The target is a DUF4237 domain-containing protein from Clostridium sartagoforme.

Target sequence: MLKPGSKIDRYGGNNGTFFAEEGITIPQRAMAADSDFSTYNIYEIKREIPMRQEEIAPWFDEVGGGIQYQINPEFVKIIRSKLMPGESLIDGLIRLGYLKRL

Starting minibinder sequence: QSVSEQVKEIAEEAIEELLEEDPDLDFDEFFREASRRFKEGMAEFIRENRDFFGPDDDLFDFRVEDYYEHYRPSIARGIRKLLQ

Co-folded model of the target and the binder:
């Protein structure tokens, strides 16, 4: 469970469940240097979200070592059942008061 | 062994097997086929580990795509390093 006030970030669109510890470096995320970094958002947790966390494993000469989070699949199912038509998962989490986009 | 490490092994196996079977592919063909193999391996991994990933329900395709989108930049990087 990530508690209110925690900050997490994400590269990518609004329809995924993976986040990282806010501010970790690209190598710590084990991301390729030529990835598309143009879509980057920081979120603040406003209500507890059931999350799994793990240390990011090294990959293709990237060191890893940062912390990644993933929304629990049972909670994803609950949130998806409450989405408005066409609404992304993350936008739904914001509307339902779980996240604030900073 | 973490789930992240197991998923990386699925990607690495897809790349390595494809390199052995069809070493003359260009990047775009390699990436397309590696992605297909990754999704097949990820789908099987999810089915075999329902306690962790959730039941085999209407979110199954979302789960496969969520993992693919998360790991696709790393797959592309792995292929580029091998084709250098």
């Amino acid at each position: 469970m990530l508690k209110p006030g925690s900050k997490i970030d994400r590269y990518g669109g609004n329809n995924g469940t993976f986040f990282a510890e806010e501010g970790i470096t690209i190598p710590q995320r084990a991301m390729a240097a030529d990835s598309d970094f143009s879509t980057y958002n920081i979120y603040e947790i406003k209500r507890e979200i059931p999350m799994r966390q793990e240390e990011i494993a090294p990959w293709f000469d990237e060191v890893g070592g940062g912390i990644q989070y993933q929304i629990n699949p049972e909670f994803v199912k609950i949130i998806r059942s409450k989405l408005m038509p066409g609404e992304s998962l993350i936008d739904g989490l914001i509307r339902l008061g779980y996240l604030k986009r900073l | 062994q973490s789930v992240s490490e197991q998923v990386k092994e699925i990607a690495e196996e897809a790349i390595e097997e494809l390199l052995e079977e069809d070493p003359d592919l260009d990047f775009d063909e390699f990436f397309r086929e590696a992605s297909r193999r990754f999704k097949e391996g990820m789908a099987e991994f999810i089915r075999e580990n329902r306690d962790f990933f959730g039941p085999d329900d209407d979110l199954f395709d979302f789960r496969v795509e969520d993992y693919y989108e998360h790991y696709r930049p790393s797959i592309a990087r792995g292929i580029r390093k091998l084709l250098q």

Every structure and binding outcome here is a computational prediction, unconfirmed by measurement.

## Mutant 1: Y67I

Problem: Y67, in the binder's helix 3, rests against target F18 and Q70 and hydrogen-bonds to Q70. Is Y67I something I'd regret ordering?

Solution: Probably; predicted binding gets worse. Isoleucine keeps the F18 contact but loses both interactions with Q70, suggesting that a short, branched side chain cannot span this patch as a flat ring does. The starting design remains the parent sequence, the best so far and the base for new changes.

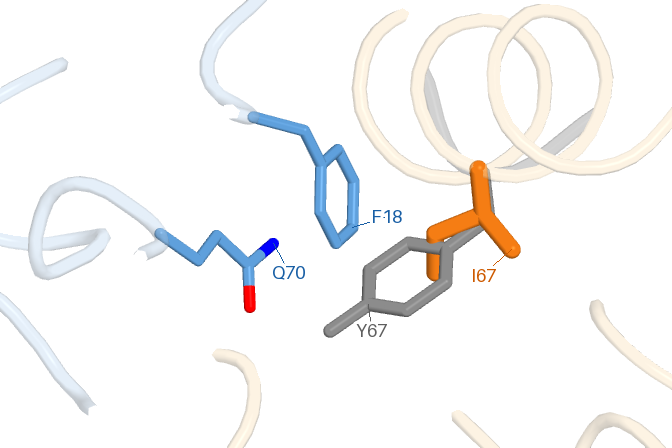
Y67I beside target F18 and Q70, with the old side chain gray, the new one orange and target residues blue. The close-ups each come from a single predicted structure, whose polar contacts are dashed; the text follows the consensus of the predictions, so the two can differ.

## Mutant 2: R77Y

Problem: Binder R77, in helix 3, touches target A32 and forms a salt bridge with E62. Does R77Y help, hurt or do neither?

Solution: It helps predicted binding. Tyrosine gives up the salt bridge and lies against target A32, F60 and E62. Covering this partly nonpolar surface seems worth more than pairing charges. R77Y joins the parent sequence.

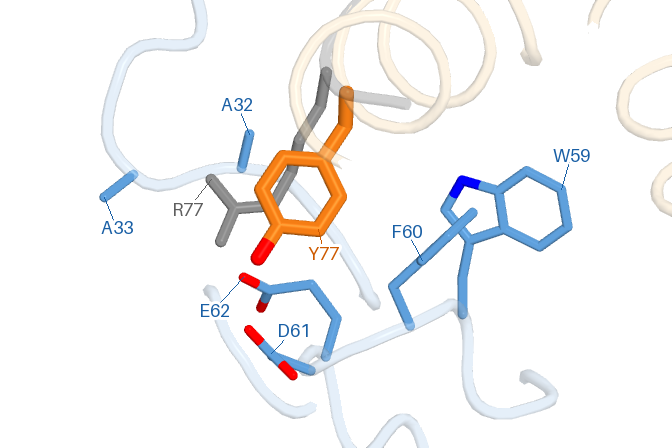
R77Y with target A32, F60 and E62.

## Mutant 3: H70Y and Y77R

Problem: In binder helix 3, H70 touches target F18 and hydrogen-bonds to Q68, while Y77 covers target A32, F60 and E62. What verdict describes the predicted binding consequence of H70Y with Y77R?

Solution: Decline. Y70 keeps histidine's contacts and adds packing against Q68, while R77 regains the salt bridge but loses F60. Undoing the helpful tyrosine is the likely cost, though H70Y is not tested alone.

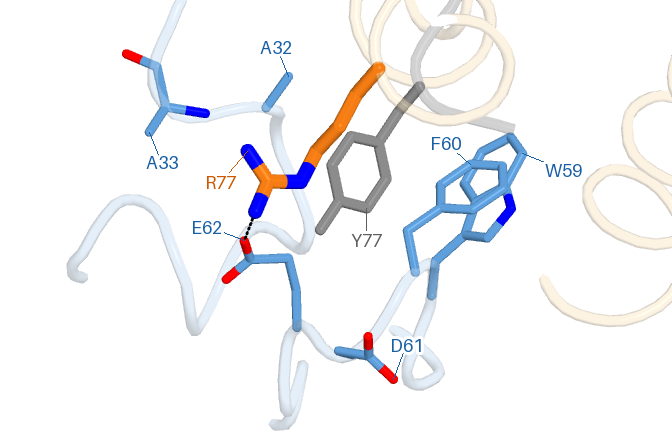
Y77R with target A32, F60 and E62.

## Mutant 4: G78S and R80G

Problem: In binder helix 3, G78 grazes target W59 and F60, and R80 forms a salt bridge with target D34. Is complex formation favoured or disfavoured by G78S with R80G?

Solution: Strongly disfavoured, the prediction says. S78 meets F60, but G80 has no lasting target contact. Losing the charge pair may hurt, as may a flexible glycine in a helix, but the two changes cannot be separated.

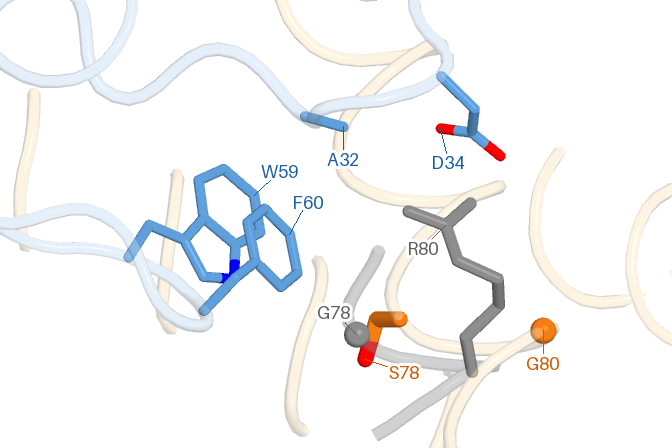
G78S and R80G with target D34, W59 and F60.

## Mutant 5: Y67W and Y71A

Problem: In binder helix 3, Y67 contacts target F18 and Q70, while Y71 only brushes target Q68. Would I regret ordering Y67W with Y71A?

Solution: Probably; predicted binding gets much worse. W67 still touches F18 and Q70, without the hydrogen bond, and A71 contacts target W59. The contacts do not explain so large a drop. Tryptophan may be too bulky, or alanine may leave a gap.

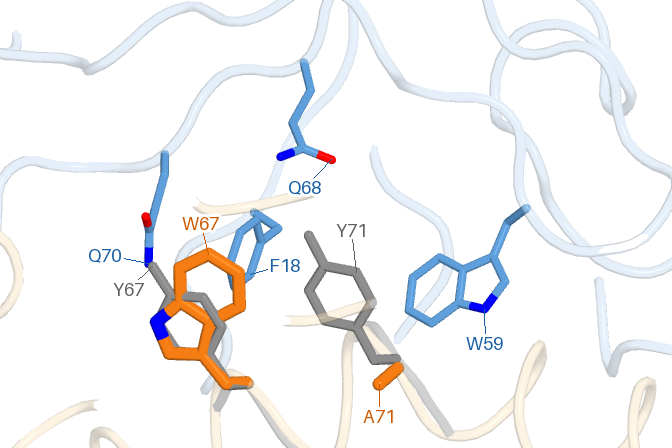
Y67W and Y71A with target F18, W59, Q68 and Q70.

## Mutant 6: D66T

Problem: Binder D66, in helix 3, sits against target T17 and F18 and hydrogen-bonds to both the backbone and side chain of T17. How does D66T rate: helps, hurts or neutral?

Solution: It hurts predicted binding badly. Threonine loses both bonds and only skims target T17, F18 and Q70. Aspartate's carboxylate can accept several hydrogen bonds, an arrangement that a single hydroxyl probably cannot reproduce.

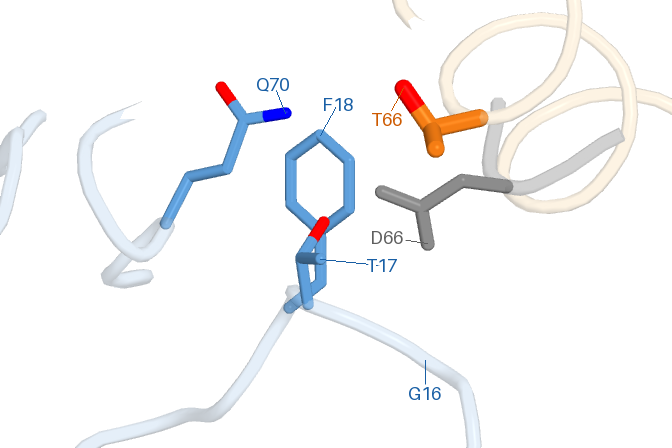
D66T with target T17, F18 and Q70.

## Mutant 7: L59Y and D66N

Problem: In binder helix 3, L59 leans on target K77 and R80, and D66 bonds to target T17. What is predicted for binding after L59Y with D66N?

Solution: Decline, and a steep one. The binder cannot be placed reliably, so its new contacts are unknown. Asparagine swaps an acceptor oxygen for a donor group, which may suit T17 poorly, but the larger Y59 could also interfere.

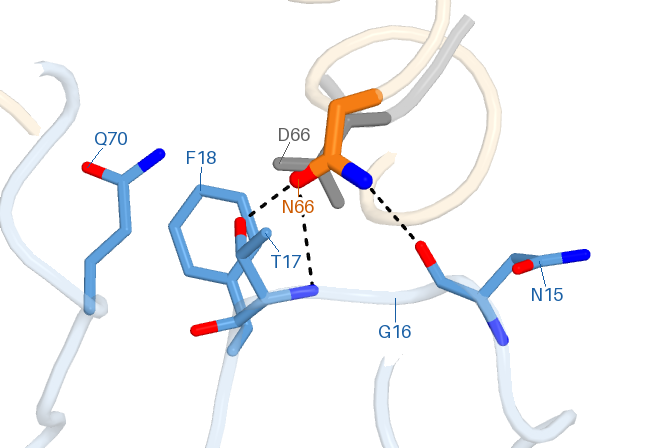
D66N with target T17, F18 and Q70.

## Mutant 8: S4R and F62K

Problem: Binder S4, in helix 1, hydrogen-bonds to target E54 through its backbone and side chain. Binder F62, in helix 3, touches target N15, T17, V76 and R80. Do S4R and F62K together favour or disfavour the complex?

Solution: They strongly disfavour it in the prediction, and no dependable bound arrangement emerges. Arginine may crowd serine's site, or lysine may be a poor replacement for a greasy ring beside the target's positive R80.

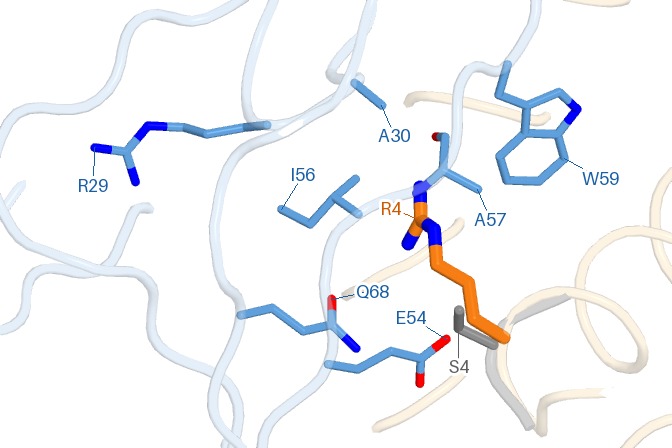
S4R with target E54, I56 and A57.

## Mutant 9: Y67H and K81L

Problem: In binder helix 3, Y67 spans target F18 and Q70, while K81 touches target F60 and pairs with D61. Are Y67H and K81L an order I'd regret?

Solution: Probably; modelled binding weakens. H67 keeps only F18, and L81 keeps F60 without the salt bridge. The smaller ring, the missing charge or both could be responsible.

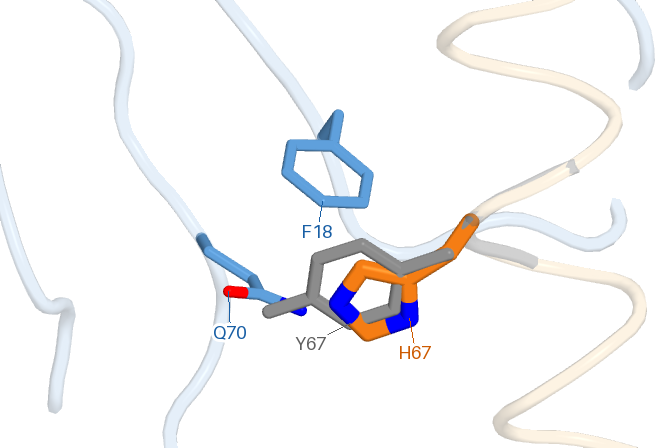
Y67H with target F18 and Q70.

## Mutant 10: S4K

Problem: Binder S4 makes two hydrogen bonds from helix 1 to target E54. Is S4K helpful, harmful or neutral?

Solution: Harmful to predicted binding. Lysine lies against E54 and forms a salt bridge, but both hydrogen bonds disappear, as do those from binder S2 to E54 and binder K8 to the target's A57 backbone. One charge pair apparently cannot replace this close network.

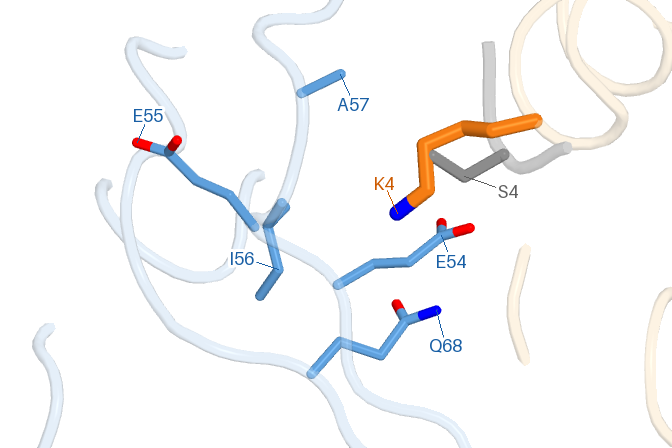
S4K with target E54, E55 and A57.

## Mutant 11: F52D and D66T

Problem: Binder F52, in a loop, rests on target R52 and bonds to it through its own backbone. Binder D66, in helix 3, bonds to target T17. Which word sums up the predicted effect of F52D with D66T?

Solution: Decline. D52 keeps the backbone bond but loses the packing, and T66 bonds to target Q70 instead of T17. Losing T17 again probably matters. The drop is smaller than with D66T alone, for reasons the contacts leave unclear.

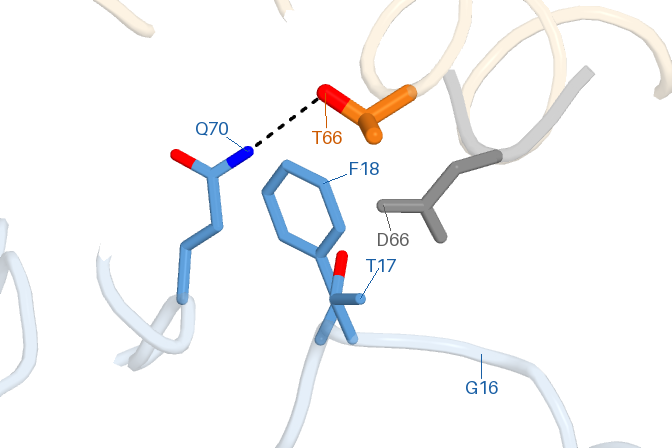
D66T with target T17, F18 and Q70.

## Mutant 12: S4N and S74Y

Problem: Binder S4, in helix 1, bonds to target E54. Binder S74, in helix 3, touches target W59 and bonds to it through its own backbone. Is complex formation favoured or disfavoured by S4N with S74Y?

Solution: Favoured, by prediction. N4 keeps the E54 bonds, packs against that residue and adds bonds to the target backbone at E55 and A57. Y74 keeps the W59 contacts, covers target A30 and M31, and bonds to the backbone of R29. Both seem to reach sites that serine is too short for, though neither earns the credit alone. Both enter the parent sequence.

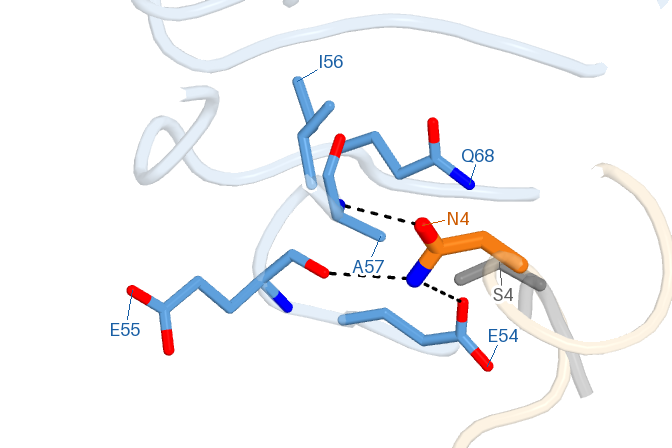
S4N with target E54, E55 and A57.

## Mutant 13: V3S and Y67M

Problem: The backbone of binder V3, in helix 1, bonds to target E54, while binder Y67, in helix 3, contacts target F18 and Q70. Would I be sorry to order V3S with Y67M?

Solution: Probably; expected binding falls sharply. S3 bonds to E54 through its side chain instead, and M67 keeps only F18. Losing Q70 echoes Y67I and suggests that a greasy chain cannot replace the ring, although V3S may contribute.

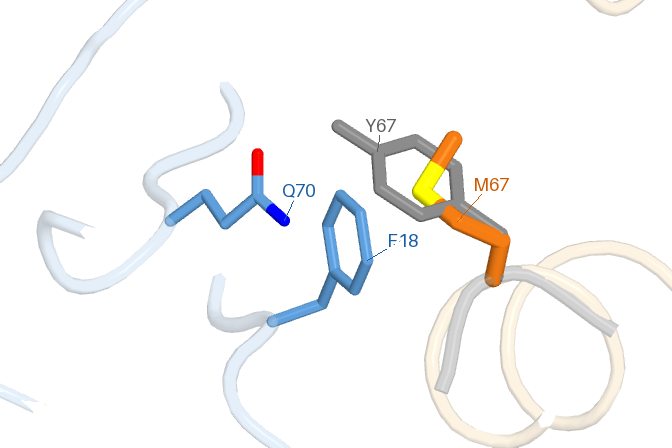
Y67M with target F18 and Q70.

## Mutant 14: D66L and Y67K

Problem: Neighbours D66 and Y67 in binder helix 3 together cover target T17, F18 and Q70. Does D66L with Y67K help, hurt or do neither?

Solution: It greatly hurts predicted binding, leaving no trustworthy model of the complex. Leucine's side chain cannot hydrogen-bond to T17 and lysine offers F18 no ring, so either could be at fault.

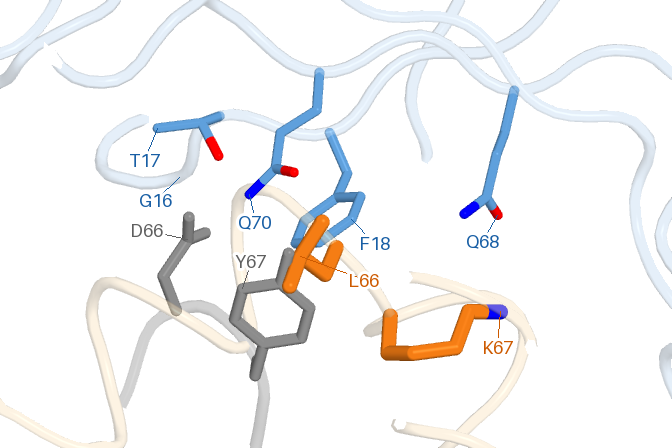
D66L and Y67K laid onto the parent sequence's pose, with target T17, F18 and Q70.

## Mutant 15: F52N and Y77R

Problem: Binder loop residue F52 lies against target R52. Binder Y77, in helix 3, now touches target A32, W59 and E62 and hydrogen-bonds to E62. What should F52N with Y77R bring for predicted binding?

Solution: Decline, by a wide margin. N52 keeps only its backbone bond, while R77 trades W59 for F60 and forms a salt bridge with E62. Binder N4 also loses its bonds to the target backbone. The result fits a preference for tyrosine at 77, though losing F52's ring may add to the cost.

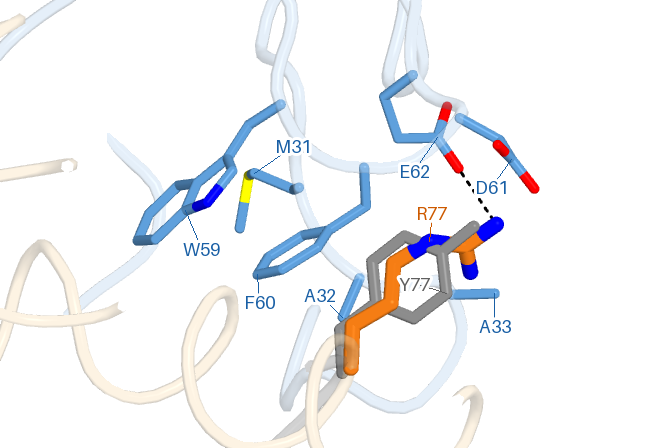
Y77R with target A32, W59, F60 and E62.

## Mutant 16: R63M and Y67F

Problem: In binder helix 3, R63 hardly reaches target P73, while Y67 touches target F18 and Q70 and bonds to Q70. Is the complex favoured or disfavoured by R63M with Y67F?

Solution: Favoured, as computed. M63 settles against P73, plausibly a better match for that nonpolar ring. F67 keeps both packing contacts without the hydrogen bond, suggesting that tyrosine's ring matters more than its hydroxyl. The salt bridge to target K77 also moves from binder D57 to D56. Both changes join the parent sequence, their separate contributions unknown.

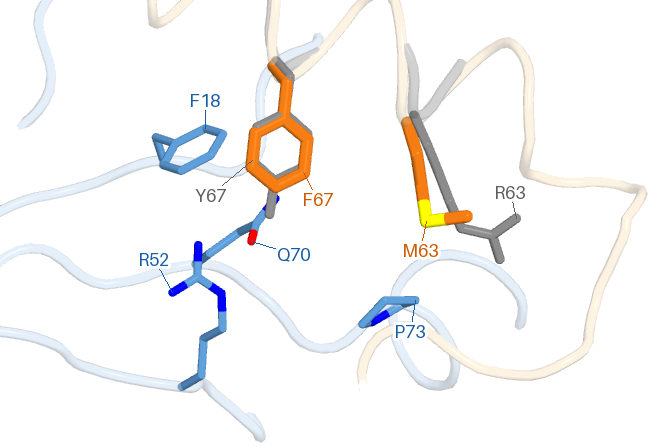
R63M and Y67F with target F18, Q70 and P73.

## Mutant 17: D66H

Problem: Binder D66, in helix 3, touches target T17 and F18 and now bonds to Q70 as well as twice to T17. Is D66H something I'd regret ordering?

Solution: Probably; predicted binding gets far worse, and the binder's placement becomes uncertain. A bulkier, mostly neutral ring probably cannot recreate the carboxylate's hydrogen bonds.

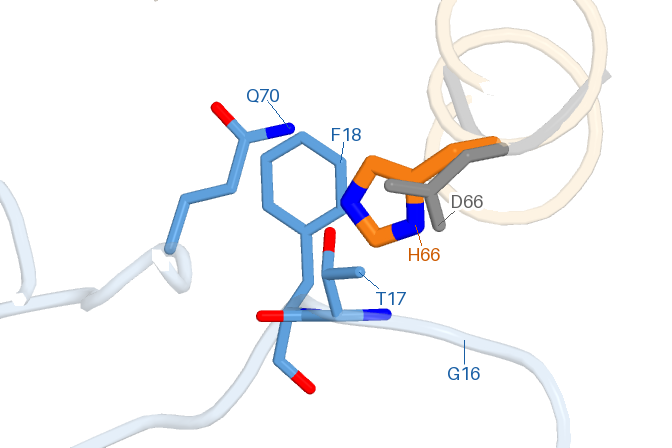
D66H laid onto the parent sequence's pose, with target T17, F18 and Q70.

## Mutant 18: Y74Q

Problem: Binder Y74, in helix 3, covers target A30, M31 and W59 and bonds to W59 and the R29 backbone. How does Y74Q rate: helps, hurts or neutral?

Solution: It hurts modelled binding severely. Glutamine touches W59 and bonds to the A30 backbone, but loses tyrosine's bonds and its packing against A30 and M31. Binder helix 1 loses hydrogen bonds too. This site seems to need a broad ring along with a polar tip.

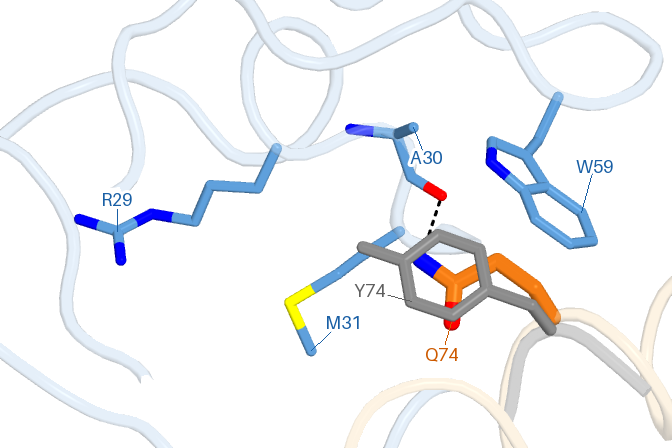
Y74Q with target R29, A30, M31 and W59.

## What this target wants

The best design is mutant 16, which carries S4N, R63M, Y67F, S74Y and R77Y and is predicted to bind far better than the start.

Final sequence: QSVNEQVKEIAEEAIEELLEEDPDLDFDEFFREASRRFKEGMAEFIRENRDFFGPDDDLFDFMVEDFYEHYRPYIAYGIRKLLQ

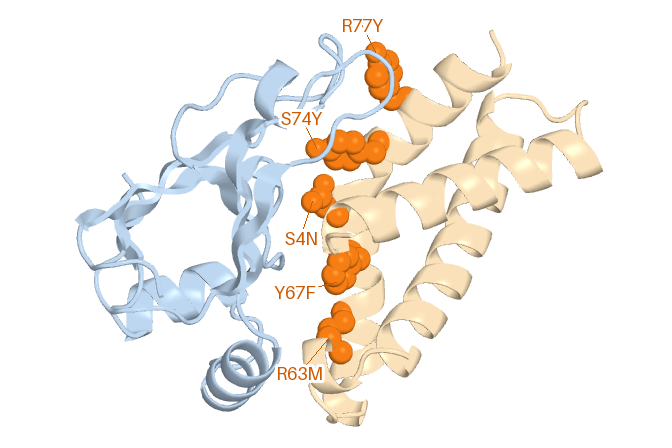
The final complex, with the target pale blue, the binder pale orange and side chains that differ from the start as orange spheres.

The predictions favour an interface carried mainly by binder helix 3. They favour aspartate at 66 to bond with target T17, phenylalanine or tyrosine at 67 to span target F18 and Q70, and tyrosines at 74 and 77 to cover target A30 to A32 and W59. In helix 1, they favour a compact hydrogen-bonding residue at 4, beside target E54. Asparagine there and methionine at 63, against target P73, both look suitable, though each is supported only by a paired change.

The predictions argue against replacing binder D66 or Y74, putting a nonaromatic side chain at 67, or choosing a long, positive residue at 4 or 77 just to gain a salt bridge. More tentatively, since the evidence comes from double mutants, they favour keeping the binder's packing residues F52, L59, F62 and Y71, along with the salt bridges from its R80 and K81 to target D34 and D61.